Client: Which surface of the target does this antibody Fv cover?

Consultant: It covers one face of a helix and the neighboring loops on a 2-iminobutanoate/2-iminopropanoate deaminase from Bacillota. The patch mixes acidic, basic and nonpolar side chains. All structures and effects on binding here are computational judgments drawn from predictions of the interface, not measurements.

Client: These are the starting sequences, numbered sequentially along each chain rather than by an antibody scheme.

Target: MKKEVFTPKGMKVFGGPVAEAVIAGGFAFVSGQIALDPETGDIIHGTIREETRAALSNLKLLVEEMGASLEDVVKCDVFLSTMKDFDAMNEIYAEFFGTECPPARCGVALELWGGMKIEVGAIVKL

Starting Fv: VH: EVTLKESGPALVKPTQTLTLTCTFSGFSVDYPVKLLGWIRQPPGKALEWLANIWWDDYKNYNPSLKNRLTISKDTSKNQVVLTMTNMDPVDTATYYCARGALSTQRVWGQGTMVTVSS VL: DIQMTQSPSSLSASVGDRVTITCLASEDIDYLLAWYQQKPGKAPKLLIYAADYLHSGVPSRFSGSGSGTDYTLTISSLQPEDFATYYCQQNDDYPLTFGGGTKVEIK

Folding the sequences together gives this model.
């Protein structure tokens, strides 16, 4: 099964030795999205609600460049720097995905680099 | 290059409503992840935050101003508008608009002085 | 509301001096603190965000530090263009609040 690298043109990404998304088998596998300014590529620091909204807005931008929408996201992996942030994160998460047909989700807390509060991975059905 | 320019009356009488407009150049008011805000500074005094509006129209207001504030976007004119009701001489200040990446204000307008007097 | 207590309110210094300005928050603000510089008749300029991140284009003589409730702006070697008023601002909780300011004057 062959894979294709997807690189967005309408937003800045963090970079490094990773693809922003990989397309294979009718799915897109999206690298972790963070509170990154899509205009400048700078990492942004804020409250958990602010960082969640920014990270999920970046996911939305990326998915839309693939010709899909947030409704096509089938899985999210949510990485928090602390489980104390879960309820606040979840409020914003629900604004983006709703409660009727949300993606499957795995969520954990662990050390994130760069002082980030959240990182969101995703799988998108194309 | 992002620039911001405040416009509005330089003089307002007590009890009137102040309307201030911030016009963006080089950037859309709907650009994702950006917050747009208003801050004021009375002569010789510290800065006071007034309100933010997010790209997706989420809003925050300084509660000390007792619902006197309304912030909105006008996407067709690339503007953010602040209204402040029931002006009083103590509201005399320089009013700044600013654009932040989240709640940290990275680009400021030059400010506009508003005097409230009879 | 989170109160920001900034000290000193003013100081006099000579070019080349190391200057330290402190900001005390009434509660833990989780590093969500910015420092602004303001010259008379001008808008504030961002220097530092998230306690210790230097904003683009700001000289490296400026640095921030601190955690919890206690934060510090340091100017390692004061320059003529650094005579200004400095403000801290927390963005951990609404309403966003500023310190009272520190005026840095030439001795």
């Amino acid at each position: 099964m062959k894979k294709e690298v997807f690189t967005p043109k309408g937003m800045k990404v963090f970079g490094g030795p990773v693809a922003e998304a990989v397309i294979a088998g009718g799915f897109a596998f999206v690298s972790g999205q963070i509170a990154l300014d899509p205009e400048t590529g700078d990492i942004i620091h804020g409250t958990i609600r602010e960082e969640t909204r920014a990270a999920l807005s970046n996911l939305k931008l990326l998915v839309e460049e693939m010709g899909a929408s947030l409704e096509d996201v089938v899985k999210c992996d949510v990485f928090l720097s602390t489980m104390k942030d879960f309820d606040a994160m979840n409020e914003i998460y629900a604004e983006f995905f709703g409660t009727e047909c949300p993606p499957a989700r795995c969520g954990v807390a662990l050390e994130l680099w760069g002082g980030m509060k959240i990182e969101v991975g995703a799988i998108v059905k194309l | 290059e992002v620039t911001l320019k405040e416009s509005g009356p330089a003089l307002v009488k007590p009890t009137q409503t102040l309307t201030l407009t911030c016009t963006f150049s080089g950037f859309s008011v709907d650009y994702p992840v950006k917050l747009l805000g208003w801050i004021r500074q009375p002569p010789g005094k510290a800065l006071e935050w007034l309100a933010n509006i997010w790209w997706d129209d989420y809003k925050n207001y300084n509660p000390s101003l007792k619902n006197r504030l309304t912030i909105s976007k006008d996407t067709s004119k690339n503007q953010v508008v602040l209204t402040m009701t029931n002006m009083d001489p103590v509201d005399t200040a320089t009013y700044y608009c600013a654009r932040g990446a989240l709640s940290t204000q990275r680009v400021w307008g030059q400010g506009t002085m508003v005097t409230v007097s009879s | 509301d989170i109160q920001m207590t900034q000290s000193p309110s003013s100081l006099s210094a000579s070019v080349g001096d190391r200057v330290t300005i402190t900001c005390l928050a009434s509660e833990d603000i989780d590093y969500l603190l910015a420092w602004y510089q303001q010259k008379p008749g001008k808008a504030p300029k961002l220097l530092i965000y998230a306690a210790d991140y230097l904003h683009s284009g700001v000289p490296s003589r400026f640095s921030g530090s601190g955690s919890g409730t206690d934060y510090t702006l340091t100017i390692s070697s004061l320059q003529p263009e650094d005579f200004a008023t400095y403000y801290c601002q927390q963005n951990d909780d609404y309403p966003l609040t500023f310190g009272g300011g520190t005026k840095v004057e030439i001795k």

What happens with heavy p.Trp54Asp?

Consultant: Heavy Trp54, in CDR-H2, lies against Glu50 and Arg53 of the target helix. The substitution is expected to reduce affinity sharply, and the candidate cannot be placed reliably on the target. Aspartate probably gives up too much surface, and it may also repel target Glu50.

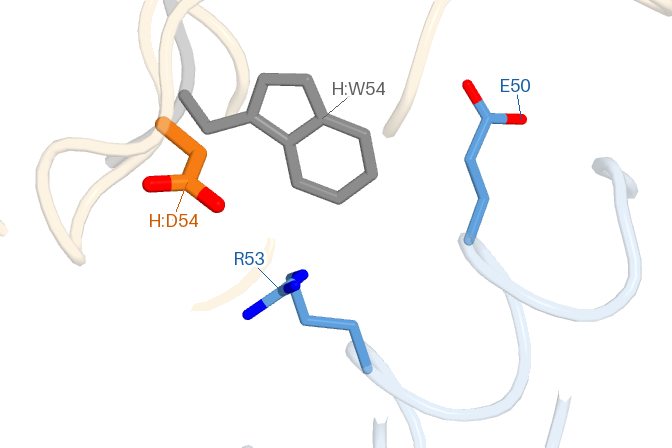
Heavy p.Trp54Asp, with the old side chain in gray, the new one in orange, and target Glu50 and Arg53 in blue. Dashes in these pictures mark polar contacts in a single prediction; the discussion ignores those that don't recur across predictions.

Client: How does heavy p.Leu102Phe fare?

Consultant: Heavy Leu102, in CDR-H3, rests on target Ile44 and Glu50. Phenylalanine is computed to be unfavorable. It keeps both contacts and reaches target Ala54, while heavy Tyr58 meets target Arg53 and heavy Tyr31 loses its packing against target Pro38. The larger ring may shift how the Fv sits.

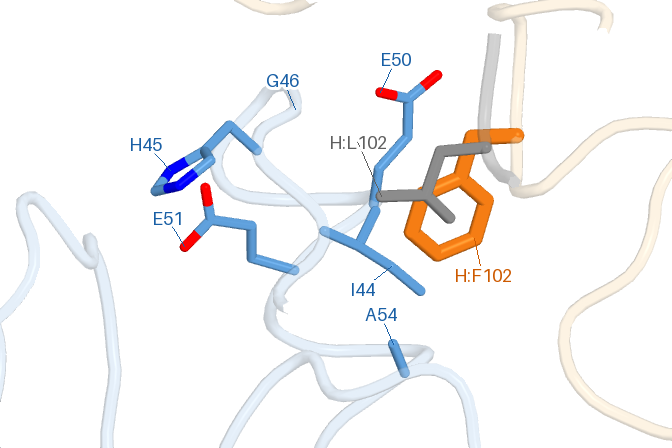
Heavy p.Leu102Phe beside target Ile44, Glu50 and Ala54.

Client: And heavy p.Val29Pro?

Consultant: Heavy Val29, in CDR-H1, makes no lasting contact with the target. This substitution is predicted to be strongly beneficial, and the candidate becomes the parent sequence, on which further substitutions are made and judged. Proline makes no lasting contact either, but its neighbors change. Heavy Ser28 gains backbone and side-chain hydrogen bonds to target Glu39, and heavy Tyr31 bonds to the backbone of target Gly10. Heavy Val33 leaves target Pro38 and Ala54, and heavy Lys34 stops packing against target Glu39. Proline restricts the backbone, so it plausibly favors a loop shape that suits this surface.

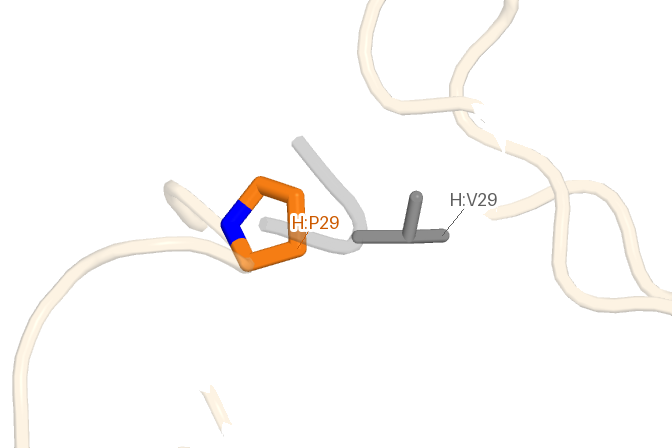
Heavy p.Val29Pro, with no target residue near enough to be drawn.

Client: What about heavy p.Phe27Arg, in the same loop?

Consultant: Heavy Phe27 only grazes target Glu39. The candidate is far inferior by the score. Arginine settles against that glutamate, and heavy Arg99 forms a salt bridge to it, but heavy Ser28 loses its hydrogen bonds there and heavy Pro32 leaves target Asn58. The phenylalanine may support the loop's shape in a way that a complementary charge cannot.

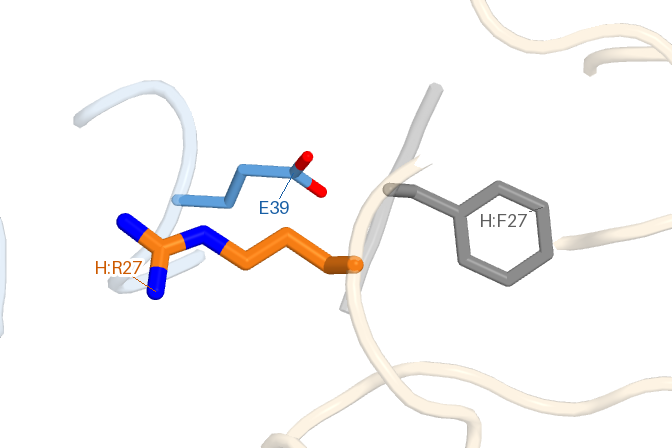
Heavy p.Phe27Arg near target Glu39.

Client: What does light p.Tyr94Ile do?

Consultant: Light Tyr94, in CDR-L3, just brushes target Glu50. The change is predicted to be neutral, so the parent sequence stays. Isoleucine has no persistent target contact, which suggests that the tyrosine's glancing touch contributes little.

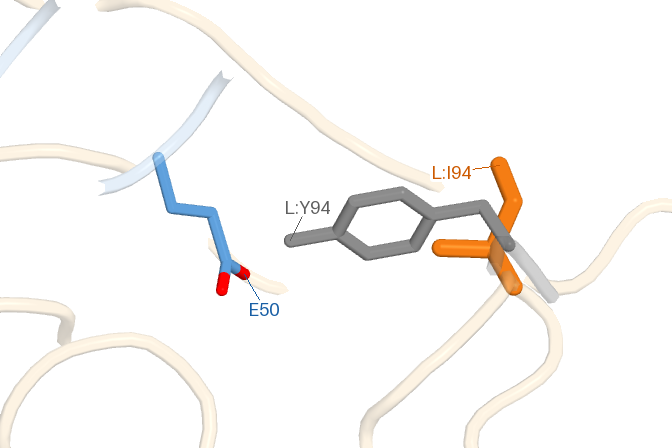
Light p.Tyr94Ile near target Glu50.

Client: How about heavy p.Val33Leu?

Consultant: In the parent sequence, heavy Val33 of CDR-H1 sits against target Asp37 and Ile44. Leucine is expected to reduce affinity greatly. It keeps those contacts and adds target Ala35, Leu36 and Ala54, but heavy Ser28 loses a hydrogen bond to target Glu39. The longer side chain probably displaces the loop, so touching more residues need not mean fitting better.

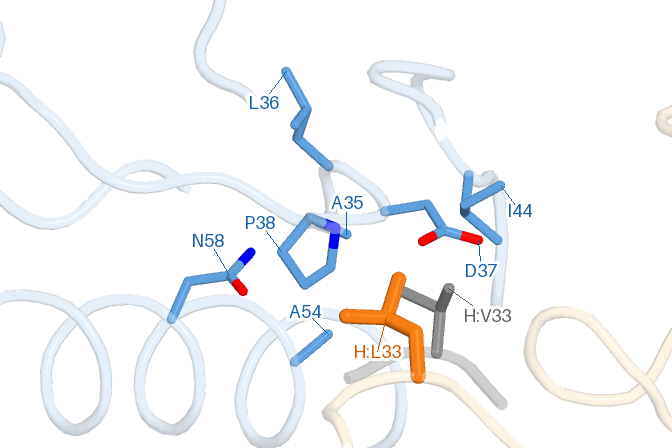
Heavy p.Val33Leu among target Ala35, Leu36, Asp37, Ile44 and Ala54.

Client: What is the prediction for heavy p.Trp54Phe?

Consultant: Heavy Trp54 still lies across target Glu50 and Arg53. Phenylalanine is expected to leave affinity about the same, and it is not carried forward. Its ring covers the same residues. Set beside the aspartate result, this suggests that the position needs a broad nonpolar face, which either ring can supply.

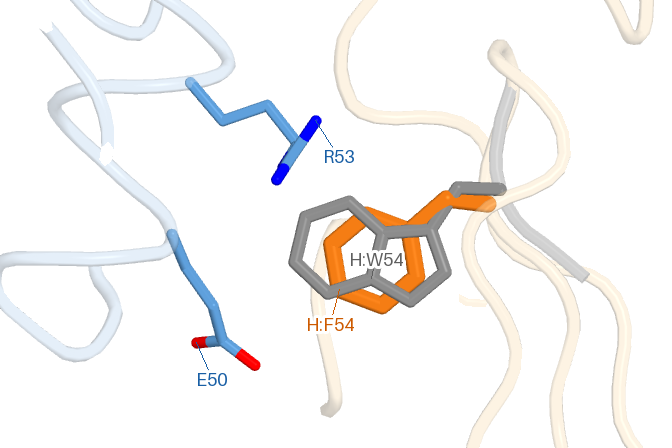
Heavy p.Trp54Phe beside target Glu50 and Arg53.

Client: And heavy p.Leu102Tyr?

Consultant: This replaces the CDR-H3 leucine that contacts target Ile44 and Glu50. It is predicted to be strongly deleterious. Tyrosine hydrogen-bonds to the backbone of target Ile44 and spreads onto His45, Gly46 and Ala54. Elsewhere, heavy Ala101 loses target Ile44, heavy Pro32 loses target Asn58, and the salt bridge from light Asp30 to target Lys117 breaks. As with phenylalanine here, an aromatic ring seems too bulky to fit without disturbing other contacts.

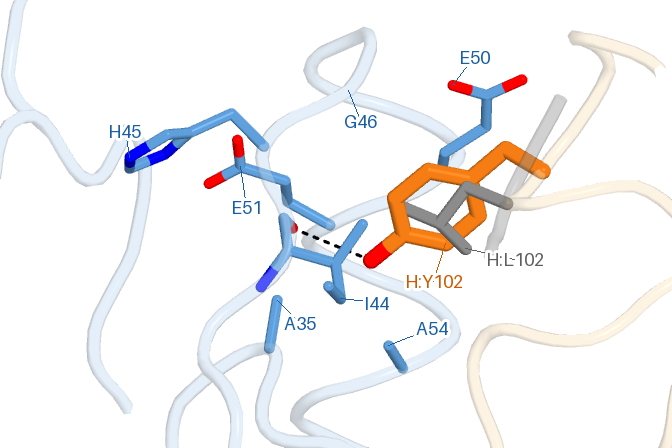
Heavy p.Leu102Tyr among target Ile44, His45, Gly46, Glu50 and Ala54.

Client: What follows from heavy p.Trp55Leu?

Consultant: Heavy Trp55, in CDR-H2, covers Arg53, Ala54 and Ser57 on the target helix and hydrogen-bonds to that serine. Leucine is computed to be highly unfavorable. No dependable bound arrangement emerges, so there are no new contacts to describe. The likely cause is that leucine offers neither the indole's breadth nor its hydrogen-bond donor.

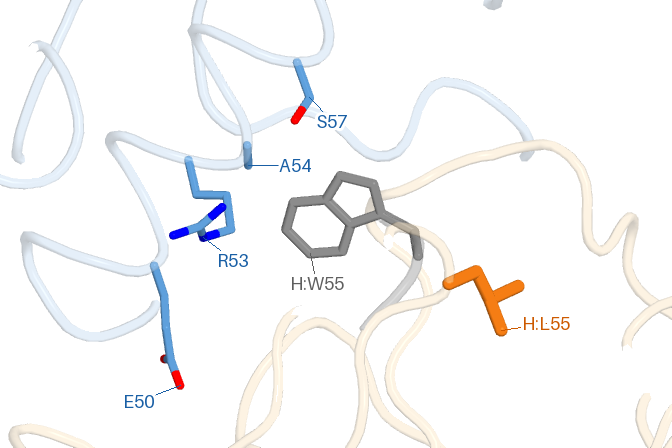
Heavy p.Trp55Leu with target Glu50, Arg53, Ala54 and Ser57.

Client: How does heavy p.Tyr58Leu compare with the parent sequence?

Consultant: Heavy Tyr58, also in CDR-H2, has no consistent contact with the target. The candidate is superior by the score and becomes the parent sequence. Leucine makes only a faint contact with target Arg53. It may fit more easily beside the arginine's aliphatic stem, though so small a contact hardly explains the result.

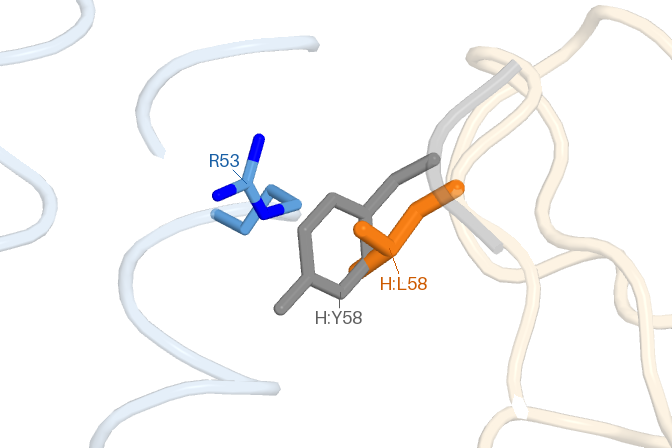
Heavy p.Tyr58Leu near target Arg53.

Client: What about heavy p.Pro32Asn?

Consultant: Heavy Pro32, in CDR-H1, nestles between Pro38 on a target loop and Ser57 and Asn58 on the target helix. Asparagine is expected to reduce affinity substantially. It hydrogen-bonds to target Asn58 and the Ser57 backbone, but the bonds from heavy Ser28 to target Glu39 and from heavy Tyr31 to target Gly10 disappear. Those are the bonds that arrive with heavy Pro29, so the two prolines may shape the loop together.

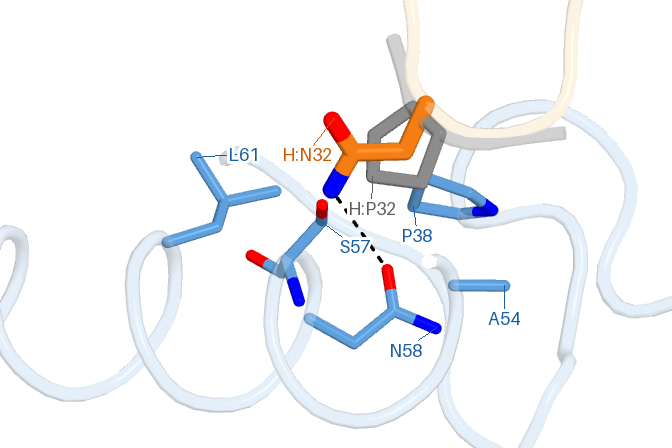
Heavy p.Pro32Asn beside target Pro38, Ser57 and Asn58.

Client: And heavy p.Pro32Arg?

Consultant: It removes the same proline from its place against target Pro38, Ser57 and Asn58. This candidate is far inferior by the score, and its position on the target is uncertain. A long, charged side chain probably fits poorly here, and the loop also loses the proline's restraint.

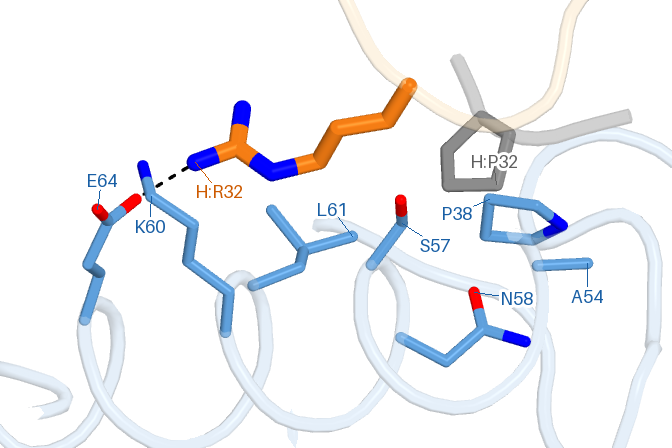
Heavy p.Pro32Arg with target Pro38, Ser57, Asn58, Lys60 and Leu61.

Client: What does heavy p.Tyr31Asn do?

Consultant: Heavy Tyr31, in CDR-H1, lays its ring over target Pro38 and Glu39 and hydrogen-bonds to the Gly10 backbone. The substitution is predicted to be severely deleterious. Asparagine still touches target Pro38 and Glu39 and bonds to Asp37 and Glu39, but it no longer reaches Gly10. Heavy Ser28 also loses a bond to target Glu39, heavy Pro32 leaves target Asn58, and heavy Trp55 leaves target Arg53. The tyrosine's length and ring appear to help seat the heavy chain.

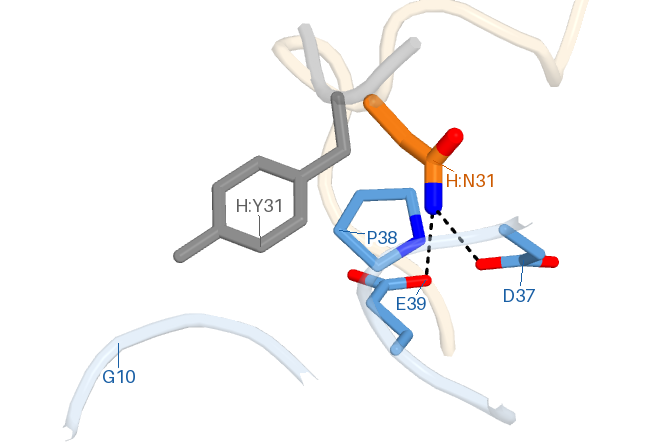
Heavy p.Tyr31Asn among target Gly10, Asp37, Pro38 and Glu39.

Client: How does heavy p.Pro32Tyr come out?

Consultant: Again the starting point is the proline touching target Pro38, Ser57 and Asn58. Tyrosine is computed to be very unfavorable, with no trustworthy placement of the Fv. Polar, charged and aromatic replacements all fare badly, which points to a need for proline's compact, rigid ring.

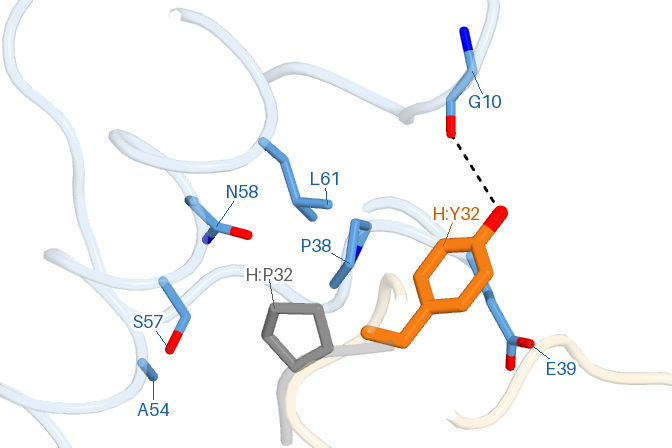
Heavy p.Pro32Tyr with target Pro38, Ser57, Asn58 and Leu61.

Client: What about heavy p.Ala101Leu?

Consultant: Heavy Ala101, in CDR-H3, touches target Ile44. Leucine is expected to enhance affinity, and this candidate becomes the parent sequence. The contact partner stays the same, so the larger aliphatic side chain probably buries more of the nonpolar isoleucine, without costing contacts elsewhere.

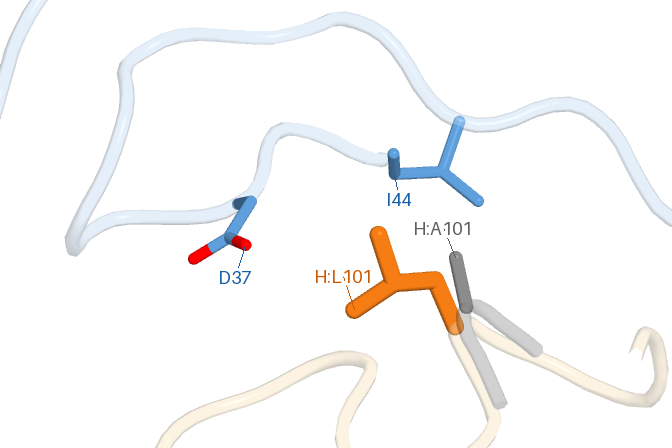
Heavy p.Ala101Leu beside target Asp37 and Ile44.

Client: And heavy p.Ser103Arg?

Consultant: Heavy Ser103, further along CDR-H3, hydrogen-bonds to target Glu50. The candidate is inferior by the score. Arginine lies against that glutamate and forms both a salt bridge and a backbone hydrogen bond with it, so the contacts alone do not explain the outcome. Immobilizing and desolvating a long, charged side chain may cost more than the pairing returns.

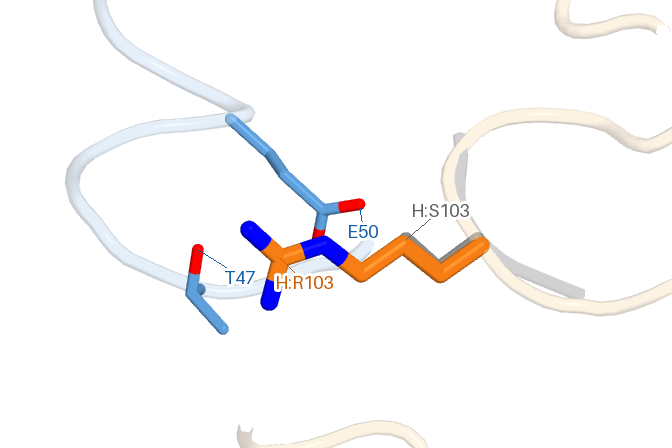
Heavy p.Ser103Arg near target Thr47 and Glu50.

Client: What happens with light p.Asp92Tyr?

Consultant: Light Asp92, in CDR-L3, is in marginal contact with target Thr47. The substitution is predicted to be neutral and is not kept. Tyrosine touches the threonine just as lightly, which suggests a peripheral position with room for quite different side chains.

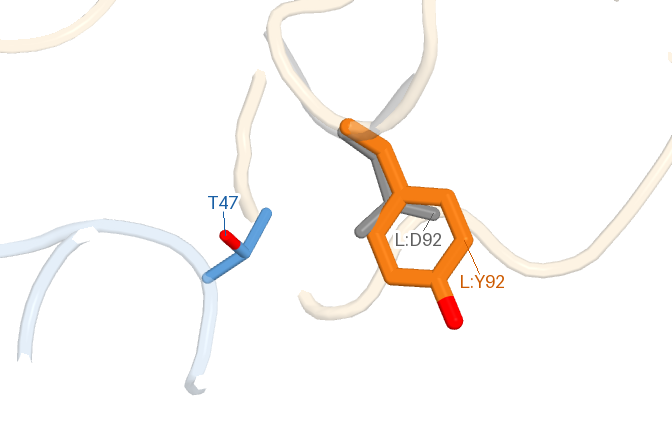
Light p.Asp92Tyr near target Thr47.

Client: Which candidate ranks highest overall?

Consultant: The one carrying heavy p.Val29Pro + p.Tyr58Leu + p.Ala101Leu. By the score it is far superior to the starting Fv, and its interface is predicted with confidence.

Final Fv: VH: EVTLKESGPALVKPTQTLTLTCTFSGFSPDYPVKLLGWIRQPPGKALEWLANIWWDDLKNYNPSLKNRLTISKDTSKNQVVLTMTNMDPVDTATYYCARGLLSTQRVWGQGTMVTVSS VL: DIQMTQSPSSLSASVGDRVTITCLASEDIDYLLAWYQQKPGKAPKLLIYAADYLHSGVPSRFSGSGSGTDYTLTISSLQPEDFATYYCQQNDDYPLTFGGGTKVEIK

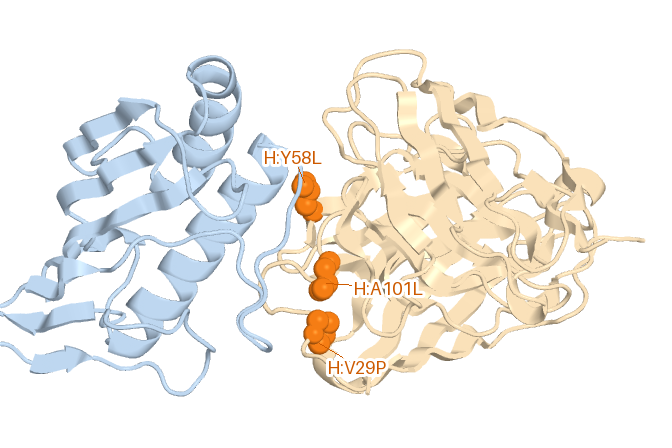
The whole final complex, with the target in pale blue, the binder in pale orange, and the side chains that differ from the start as orange spheres.

Client: So what does this target want from a binder?

Consultant: The predictions favor an interface carried mainly by the heavy chain. In CDR-H1 they favor prolines at heavy positions 29 and 32, apparently to hold heavy Ser28 and Tyr31 where they can bond to target Glu39 and Gly10. Heavy Phe27 and the compact heavy Val33 are best retained, while heavy Lys34 pairs with target Asp37 and Glu39.

Along the target helix, they favor an aromatic ring at heavy position 54, tryptophan at 55 and leucine at 58, with heavy Asp56 pairing with target Arg53. Over target Ile44 they favor leucines at heavy positions 101 and 102, followed by the small heavy Ser103 bonding to target Glu50. The light chain adds modelled contacts: light Asp30 with target Lys117, light Leu32 with target Gly46 and Thr47, and light Tyr53 with target His45. Light positions 92 and 94 appear tolerant.

The predictions disfavor replacing heavy Pro32, shrinking heavy Tyr31 or Trp55, and placing aspartate at heavy position 54, extra bulk at 33 or 102, or arginine at 27 or 103. Above all, they count against gaining a local contact at the expense of the CDR-H1 hydrogen bonds.